# A nanobody interface on an actinobacterial integration host factor

The surface covered by this nanobody was formed by two loops, the end of a helix and the C-terminus of its target, an actinobacterial-type integration host factor from Olsenella (possibly a single domain of it). All structures and binding outcomes described here were computed, and none was tested experimentally.

Target sequence: MDNSEYLPKHTTEERVGYLRLAQEARHERAETCRRLKRGEMTVCQFLSARTKVTEGTRLRKLVMSVPGYGVAKAERLLVELGLDGGRRVSSLGPNQRACLVAALD

Starting nanobody: QVQLVESGGALVQPGGSLRLSCAASGFTDSIKKVRWYRQAPGKEREWVAGMKMSDGSTSYEDSVKGRFTISRDDARNTVYLQMNSLKPEDTAVYYCNVLSSEPYWGQGTQVTVSS

This is the structural model for those sequences.
Amino acid sequence: MDNSEYLPKHTTEERVGYLRLAQEARHERAETCRRLKRGEMTVCQFLSARTKVTEGTRLRKLVMSVPGYGVAKAERLLVELGLDGGRRVSSLGPNQRACLVAALD
Amino acid sequence: QVQLVESGGALVQPGGSLRLSCAASGFTDSIKKVRWYRQAPGKEREWVAGMKMSDGSTSYEDSVKGRFTISRDDARNTVYLQMNSLKPEDTAVYYCNVLSSEPYWGQGTQVTVSS
Repeated sequence: MDNSEYLPKHTTEERVGYLRLAQEARHERAETCRRLKRGEMTVCQFLSARTKVTEGTRLRKLVMSVPGYGVAKAERLLVELGLDGGRRVSSLGPNQRACLVAALD
Repeated sequence: QVQLVESGGALVQPGGSLRLSCAASGFTDSIKKVRWYRQAPGKEREWVAGMKMSDGSTSYEDSVKGRFTISRDDARNTVYLQMNSLKPEDTAVYYCNVLSSEPYWGQGTQVTVSS
């Protein structure tokens, strides 16, 4: 058997690559909510992105990332929509997504 | 085509007042919100104030509450930012942001508050 068929699982270069990707993912997560706050992204665009970051965002955090929505206003909206603020975007059906867009955009 | 034109930026002394205007034209979809943002040199653009067009409700960043007022003139399709009691910290380029089906930005107008 040729030893060239056996390859190490991870090299030093691969481990550095994993650390870089993890750091980049953390930066992407922080930046996405800031785009909402900065007016660079709509709620419709946020919900349509279907990334690990957007799908994992709690509804309270999403609403509070929209300019002008503080704690009290965000909670009031979620109660009006019948949505729990602790739910993640990934748990939302199409109608619930449309309701959020209509309210927040 | 969509156009946003900000105007009214000027050099003013501390304690002074300015009124900024944002004139919108060319929108085929309804305008949902109009917001004001500002960006000081070397800093990130930050939200200042906003108006929801369906009901006229307004909101303000804490540092400008009581000093800045957003208002509208629907006949002219224009939104205003009245800025009173201006401080050197208010020095920035002010941008109009219009949300319809997607966000639109003006080119900005410079406000400088200095002695």

Residues were numbered sequentially along each chain, not by an antibody scheme. In the starting model, the binder's CDR1 reached the target's P67 and its terminal L104 and D105, while CDR3 lay against E40, T42 and D105. The binder's framework residues Y37, E44, W47 and W105 covered the target's R34, K37–G39, P67 and G68. All mutations were made in the binder, and each mutant was compared with the parent, meaning the best design up to that point.

## Binder positions beside the target's loops and C-terminus

R35K, in CDR1, was disfavored by the calculation. The parent's arginine had packed against the target's P67, whereas the mutant could not be placed reliably on the target. Lysine keeps the positive charge but lacks the broad guanidinium group, which suggested that charge alone did not satisfy this position.

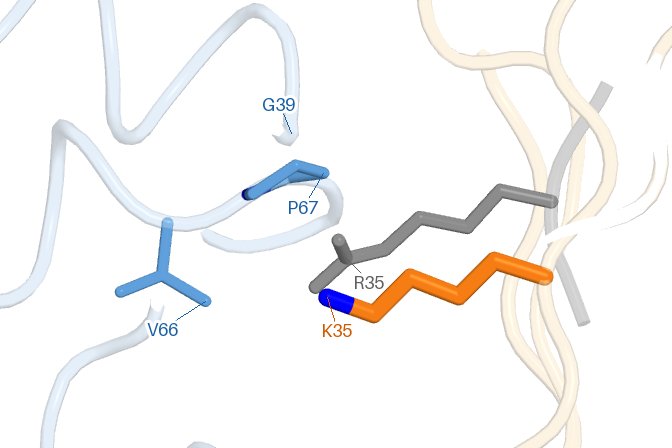
R35K is shown near target G39, V66 and P67, with the old side chain in gray, the new one in orange and target residues in blue. Only one of the repeated predictions is pictured each time, with dashes for its possible hydrogen bonds; the text counts only contacts that most of the models share.

With N97T, at the base of CDR3, computed binding went down. The asparagine had only grazed the target's G39, and the mutant had no dependable binding geometry. So marginal a contact did not explain the loss, although a β-branched residue might have altered how the loop was supported.

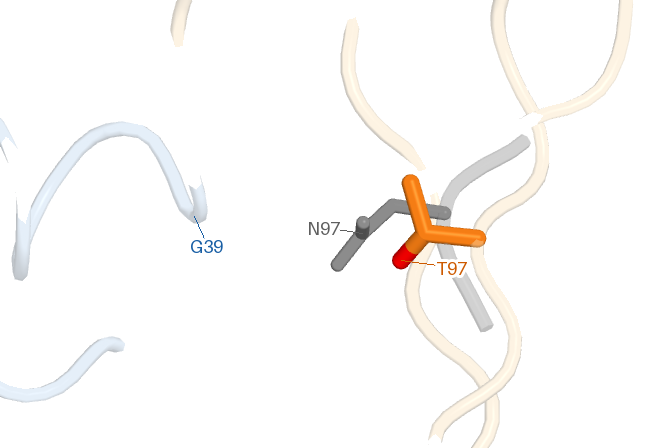
N97T is shown with target G39.

The CDR2 mutation K52L was strongly disfavored. Lysine had made only glancing contact with the target's A103, yet with leucine the complex was no longer predicted with confidence. The contacts offered no clear cause, but simply making this position hydrophobic was evidently not enough.

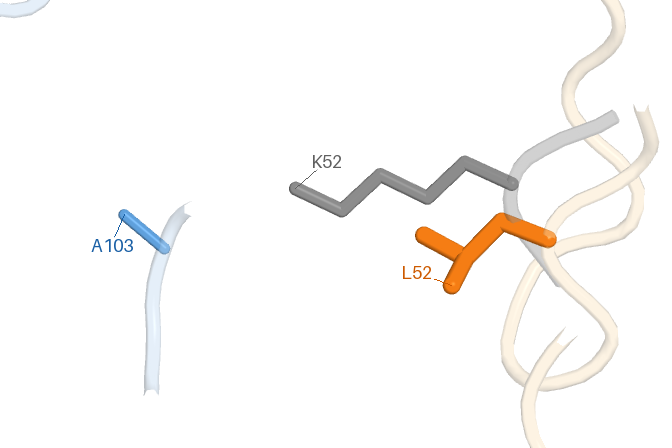
K52L is shown with target A103.

Combining R35N, N97Y and P103D lowered computed binding sharply. In the parent, these positions had rested on the target's P67, brushed G39 and packed against E40, respectively, and the mutant gave no trustworthy arrangement. An aspartate beside the target's E40 could have been repelled, but the three effects could not be separated.

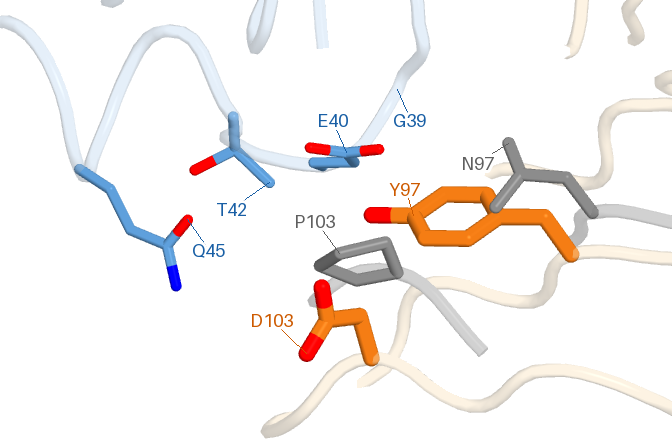
P103D and N97Y are shown with target G39, E40, T42 and Q45.

## CDR1 and the positions changed with it

K32R left computed binding essentially unchanged. Arginine lay against the target's terminal D105 just as lysine had, and either long, basic side chain appeared to suit this acidic chain end. The binder's L99 lost its packing on the target's T42 at no evident net cost. The mutation was not carried forward.

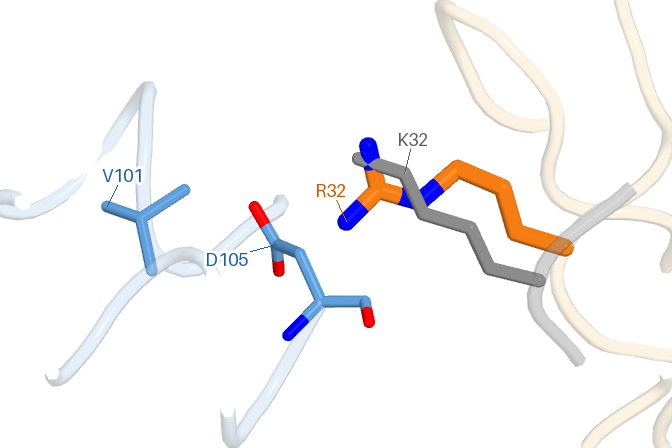
K32R is shown with target V101 and D105.

The mutant carrying R35K, S59G and S101F was heavily disfavored, and its position on the target was uncertain. It replaced the arginine on the target's P67 along with serines that had only skimmed G68 and T42. R35K had already been unfavorable alone, so the larger drop suggested an added cost from the flexible glycine in CDR2, the bulky phenylalanine in CDR3, or both.

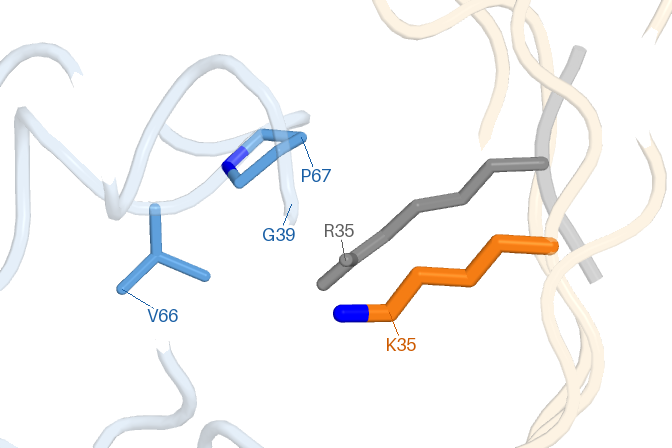
R35K is shown with target G39, V66 and P67.

When K33L, R35F and N97H were introduced together, computed binding fell steeply. The parent's K33 had hydrogen-bonded to the backbone of the target's L104, an interaction that a leucine side chain cannot make. Rings also replaced the residues beside the target's P67 and G39. No reliable complex emerged, so the missing hydrogen bond was only one possible cause.

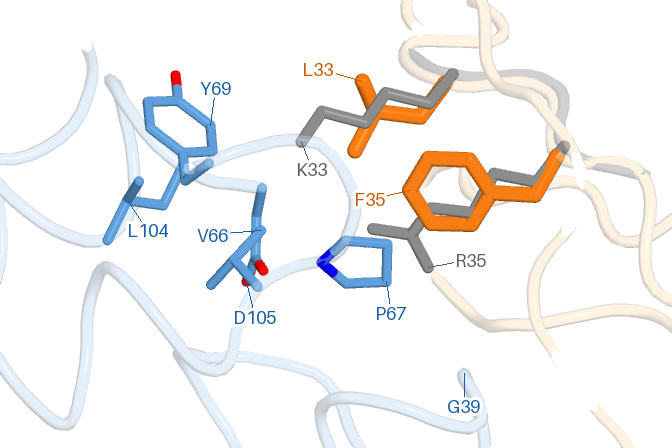
R35F and K33L are shown laid onto the parent's pose, with target G39, P67, L104 and D105 among the residues drawn.

## CDR3 and the target's E40–T42 loop

The calculation was indifferent to S101T. Serine had lain at the fringe of the target's T42, and threonine made similarly faint contact with T42 and Q45. The extra methyl group apparently found little to pack against, and the starting design remained the parent.

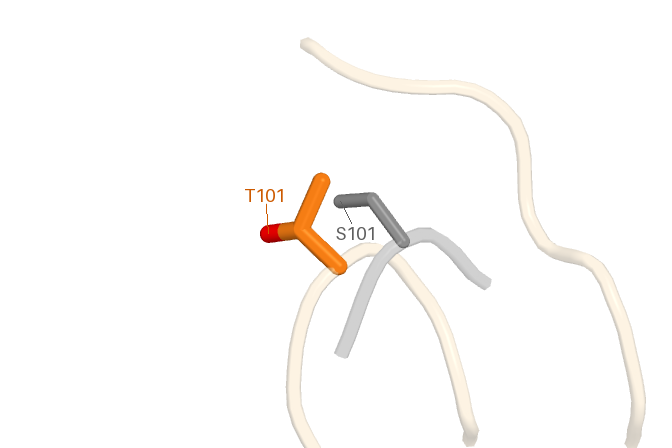
S101T is shown with no target residue close enough to be drawn.

P103K caused a large fall in computed binding. Proline had packed on the target's E40, and although lysine might have been expected to pair with that glutamate, the mutant had no well-defined placement. A flexible, charged side chain may have been a poor substitute for the nonpolar contact of the ring.

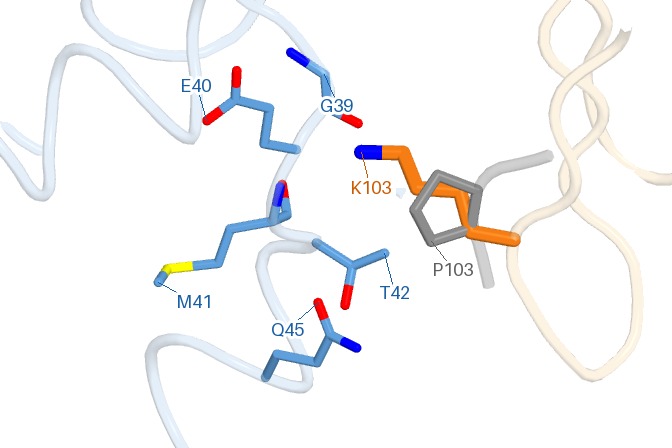
P103K is shown with target G39, E40, M41, T42 and Q45.

Together, R35K, L99I and P103I were strongly disfavored by the calculation. The original residues had covered the target's P67, its T42 and D105, and its E40, respectively, and no credible model of the new contacts was obtained. Because the mutant included the unfavorable R35K and also moved the branch point of the side chain at 99, it said little about either isoleucine individually.

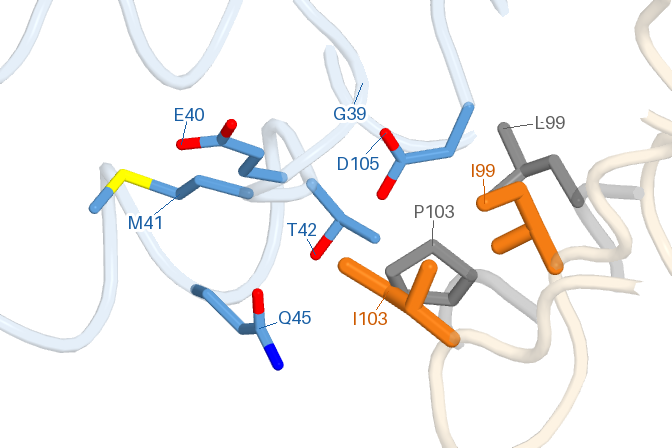
P103I and L99I are shown with target G39–T42, Q45 and D105.

Computed binding also dropped far with L99R, S101R and P103V, all in CDR3. The leucine between the target's T42 and D105 and the serine at the edge of T42 both became large cations, while valine replaced the proline on E40. The mutant could not be positioned with any certainty. Nearby acidic groups apparently did not compensate for the changes, though no single mutation could be blamed.

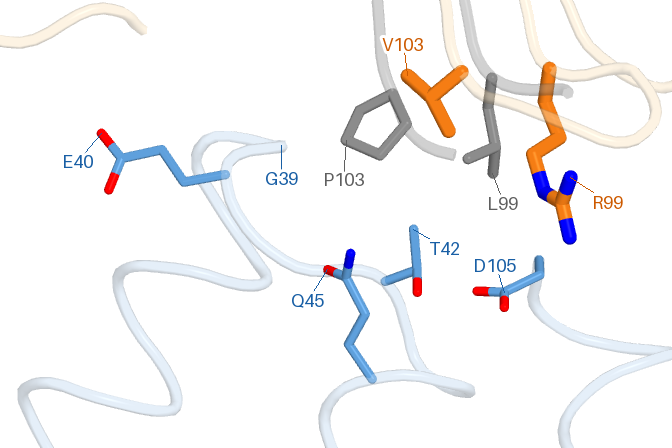
L99R and P103V are shown with target G39, E40, T42, Q45 and D105.

## CDR1, CDR2 and the target's P67–Y69 loop

The combination of R35I, K52W and E102S was favored by the calculation and became the new parent. Where lysine had scarcely reached the target's A103, tryptophan packed against Y69. Isoleucine touched the target's P67 more lightly than arginine had, and S102 made no steady contact, whereas the glutamate had brushed T42 and Q45.

Elsewhere, the binder's Y37 gained packing on the target's G39, W47 gained packing on K37, and S59 formed a hydrogen bond to the backbone of G68. The binder's L99 lost its packing on T42. The broad indole ring against a tyrosine was a plausible source of the gain, as was the removal of a negative charge from a loop near the target's E40, but none of the three mutations was tested alone.

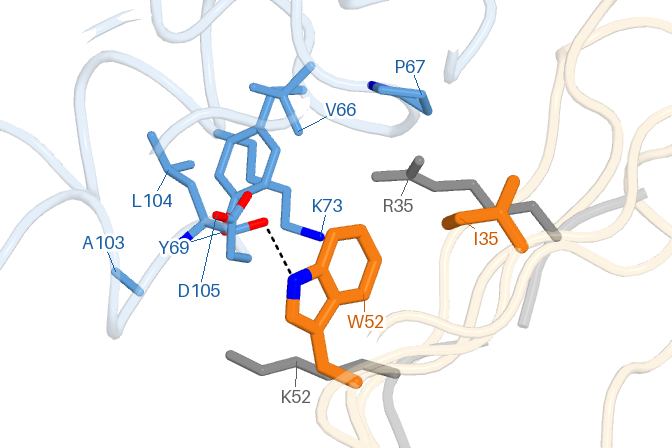
K52W and R35I are shown with target V66, P67, Y69, K73 and A103–D105.

In this new parent, K32L, K33R and W52H together sent computed binding sharply down, leaving no convincing complex. The two lysines had lain against the target's D105, with K33 also bonded to the backbone of L104, and W52 had covered Y69. Histidine offers a smaller, more polar ring, leucine removes a charge and arginine changes the hydrogen-bonding geometry. Any of these could have contributed.

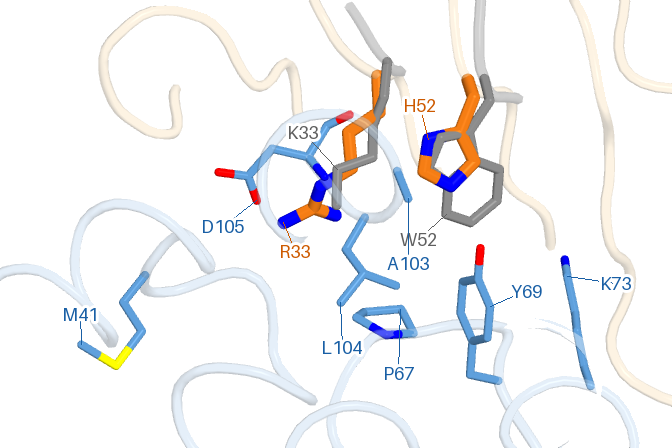
W52H and K33R are shown with target residues including P67, Y69, L104 and D105.

## The binder's position 103 and the flanking contacts

P103A was strongly disfavored. In this parent the proline packed on the target's T42, and the alanine mutant lacked a reliable binding orientation. A lone methyl group probably supplied too little surface to replace the ring, and the backbone would also have been less constrained.

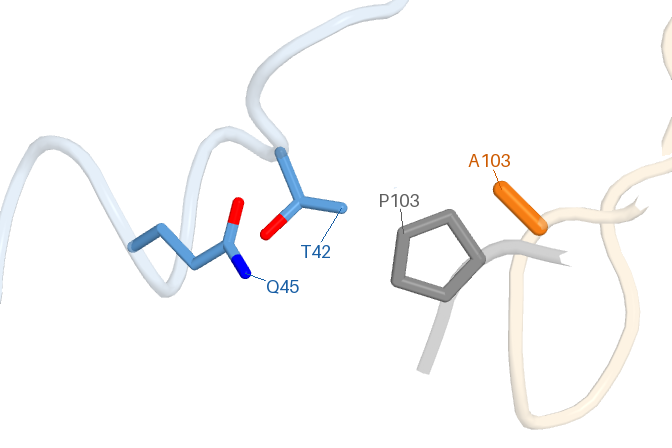
P103A is shown with target T42 and Q45.

With P103I, computed binding went up greatly, and this mutant became the parent. Proline had packed only on the target's T42, whereas isoleucine extended across E40, M41 and T42. The rest of the modelled interface also tightened: the binder's I35 packed on P67, Y37 hydrogen-bonded to the backbone of K37, and L99 returned to T42.

Set beside the alanine and lysine results, this suggested that the site favored nonpolar bulk and did not require proline's rigidity. The same mutation had appeared in a disfavored mutant of the starting design, where R35K, L99I or the different background may have masked its benefit.

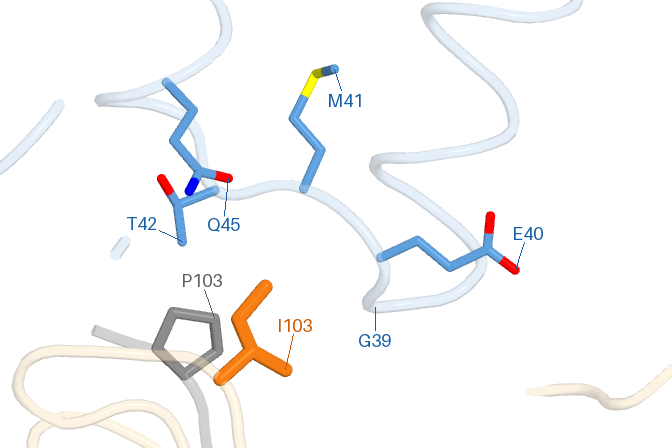
P103I is shown with target G39, E40, M41, T42 and Q45.

K33R, W52Y and I103A in combination were markedly disfavored, and the parent was retained. Its K33 and W52 had both hydrogen-bonded to the backbone of the target's L104 while packing on D105 and Y69, respectively, and I103 had spanned E40–T42. The mutant's placement was unresolved. The earlier alanine result made lost bulk at 103 a likely contributor, leaving the individual effects of arginine and tyrosine unknown.

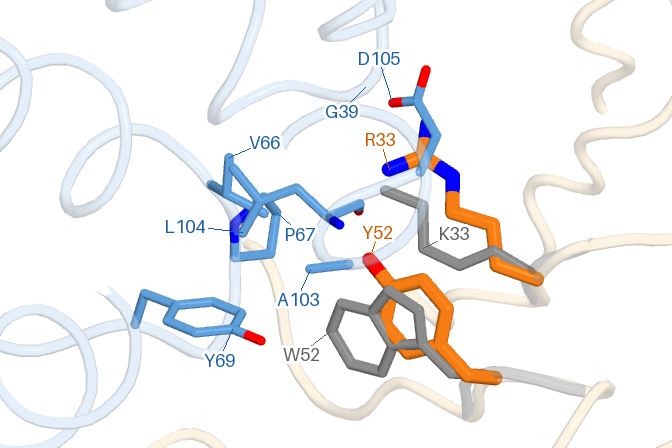
W52Y and K33R are shown laid onto the parent's pose, with target P67, Y69, L104 and D105 among the residues drawn.

## The interface as a whole

The best design carried R35I, K52W, E102S and P103I. Its computed binding was far above that of the starting nanobody, and its interface was predicted with moderate confidence.

Final nanobody: QVQLVESGGALVQPGGSLRLSCAASGFTDSIKKVIWYRQAPGKEREWVAGMWMSDGSTSYEDSVKGRFTISRDDARNTVYLQMNSLKPEDTAVYYCNVLSSSIYWGQGTQVTVSS

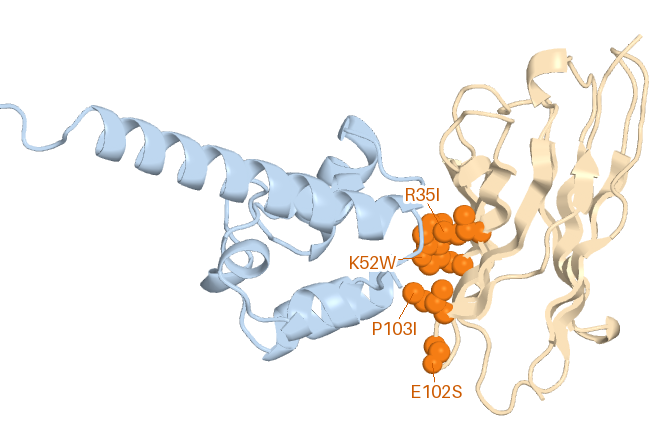
The final complex is shown with the target in pale blue, the binder in pale orange and the side chains that differ from the start as orange spheres.

The predictions favored nonpolar side chains fitted to the target's two loops. The clearest case was isoleucine at binder position 103, covering E40–T42, supported by L99 against T42 and D105. On the other loop, the favored design placed I35 on P67 and W52 on Y69, although these were selected only as a group with S102.

Polar contacts surrounded this packing. The binder's K33 and W52 bonded to the backbone of the target's L104, and S59 bonded to K73. In the unmutated framework, Y37 bonded to the backbone of the target's K37 and G39, W47 covered K37, P67 and G68, and W105 rested on G39. The binder's E44 and R45 formed salt bridges with R34 and E40, respectively, though R45 also lay near the like-charged R38.

Conservative changes at binder positions 32 and 101 were tolerated without benefit. The changes to avoid, on the evidence of single mutants, were lysine at 35, leucine at 52, threonine at 97, and alanine or lysine at 103. Overall, the predictions favored preserving the framework contacts and the lysine at 33, with a large aromatic residue at 52 and a bulky aliphatic one at 103.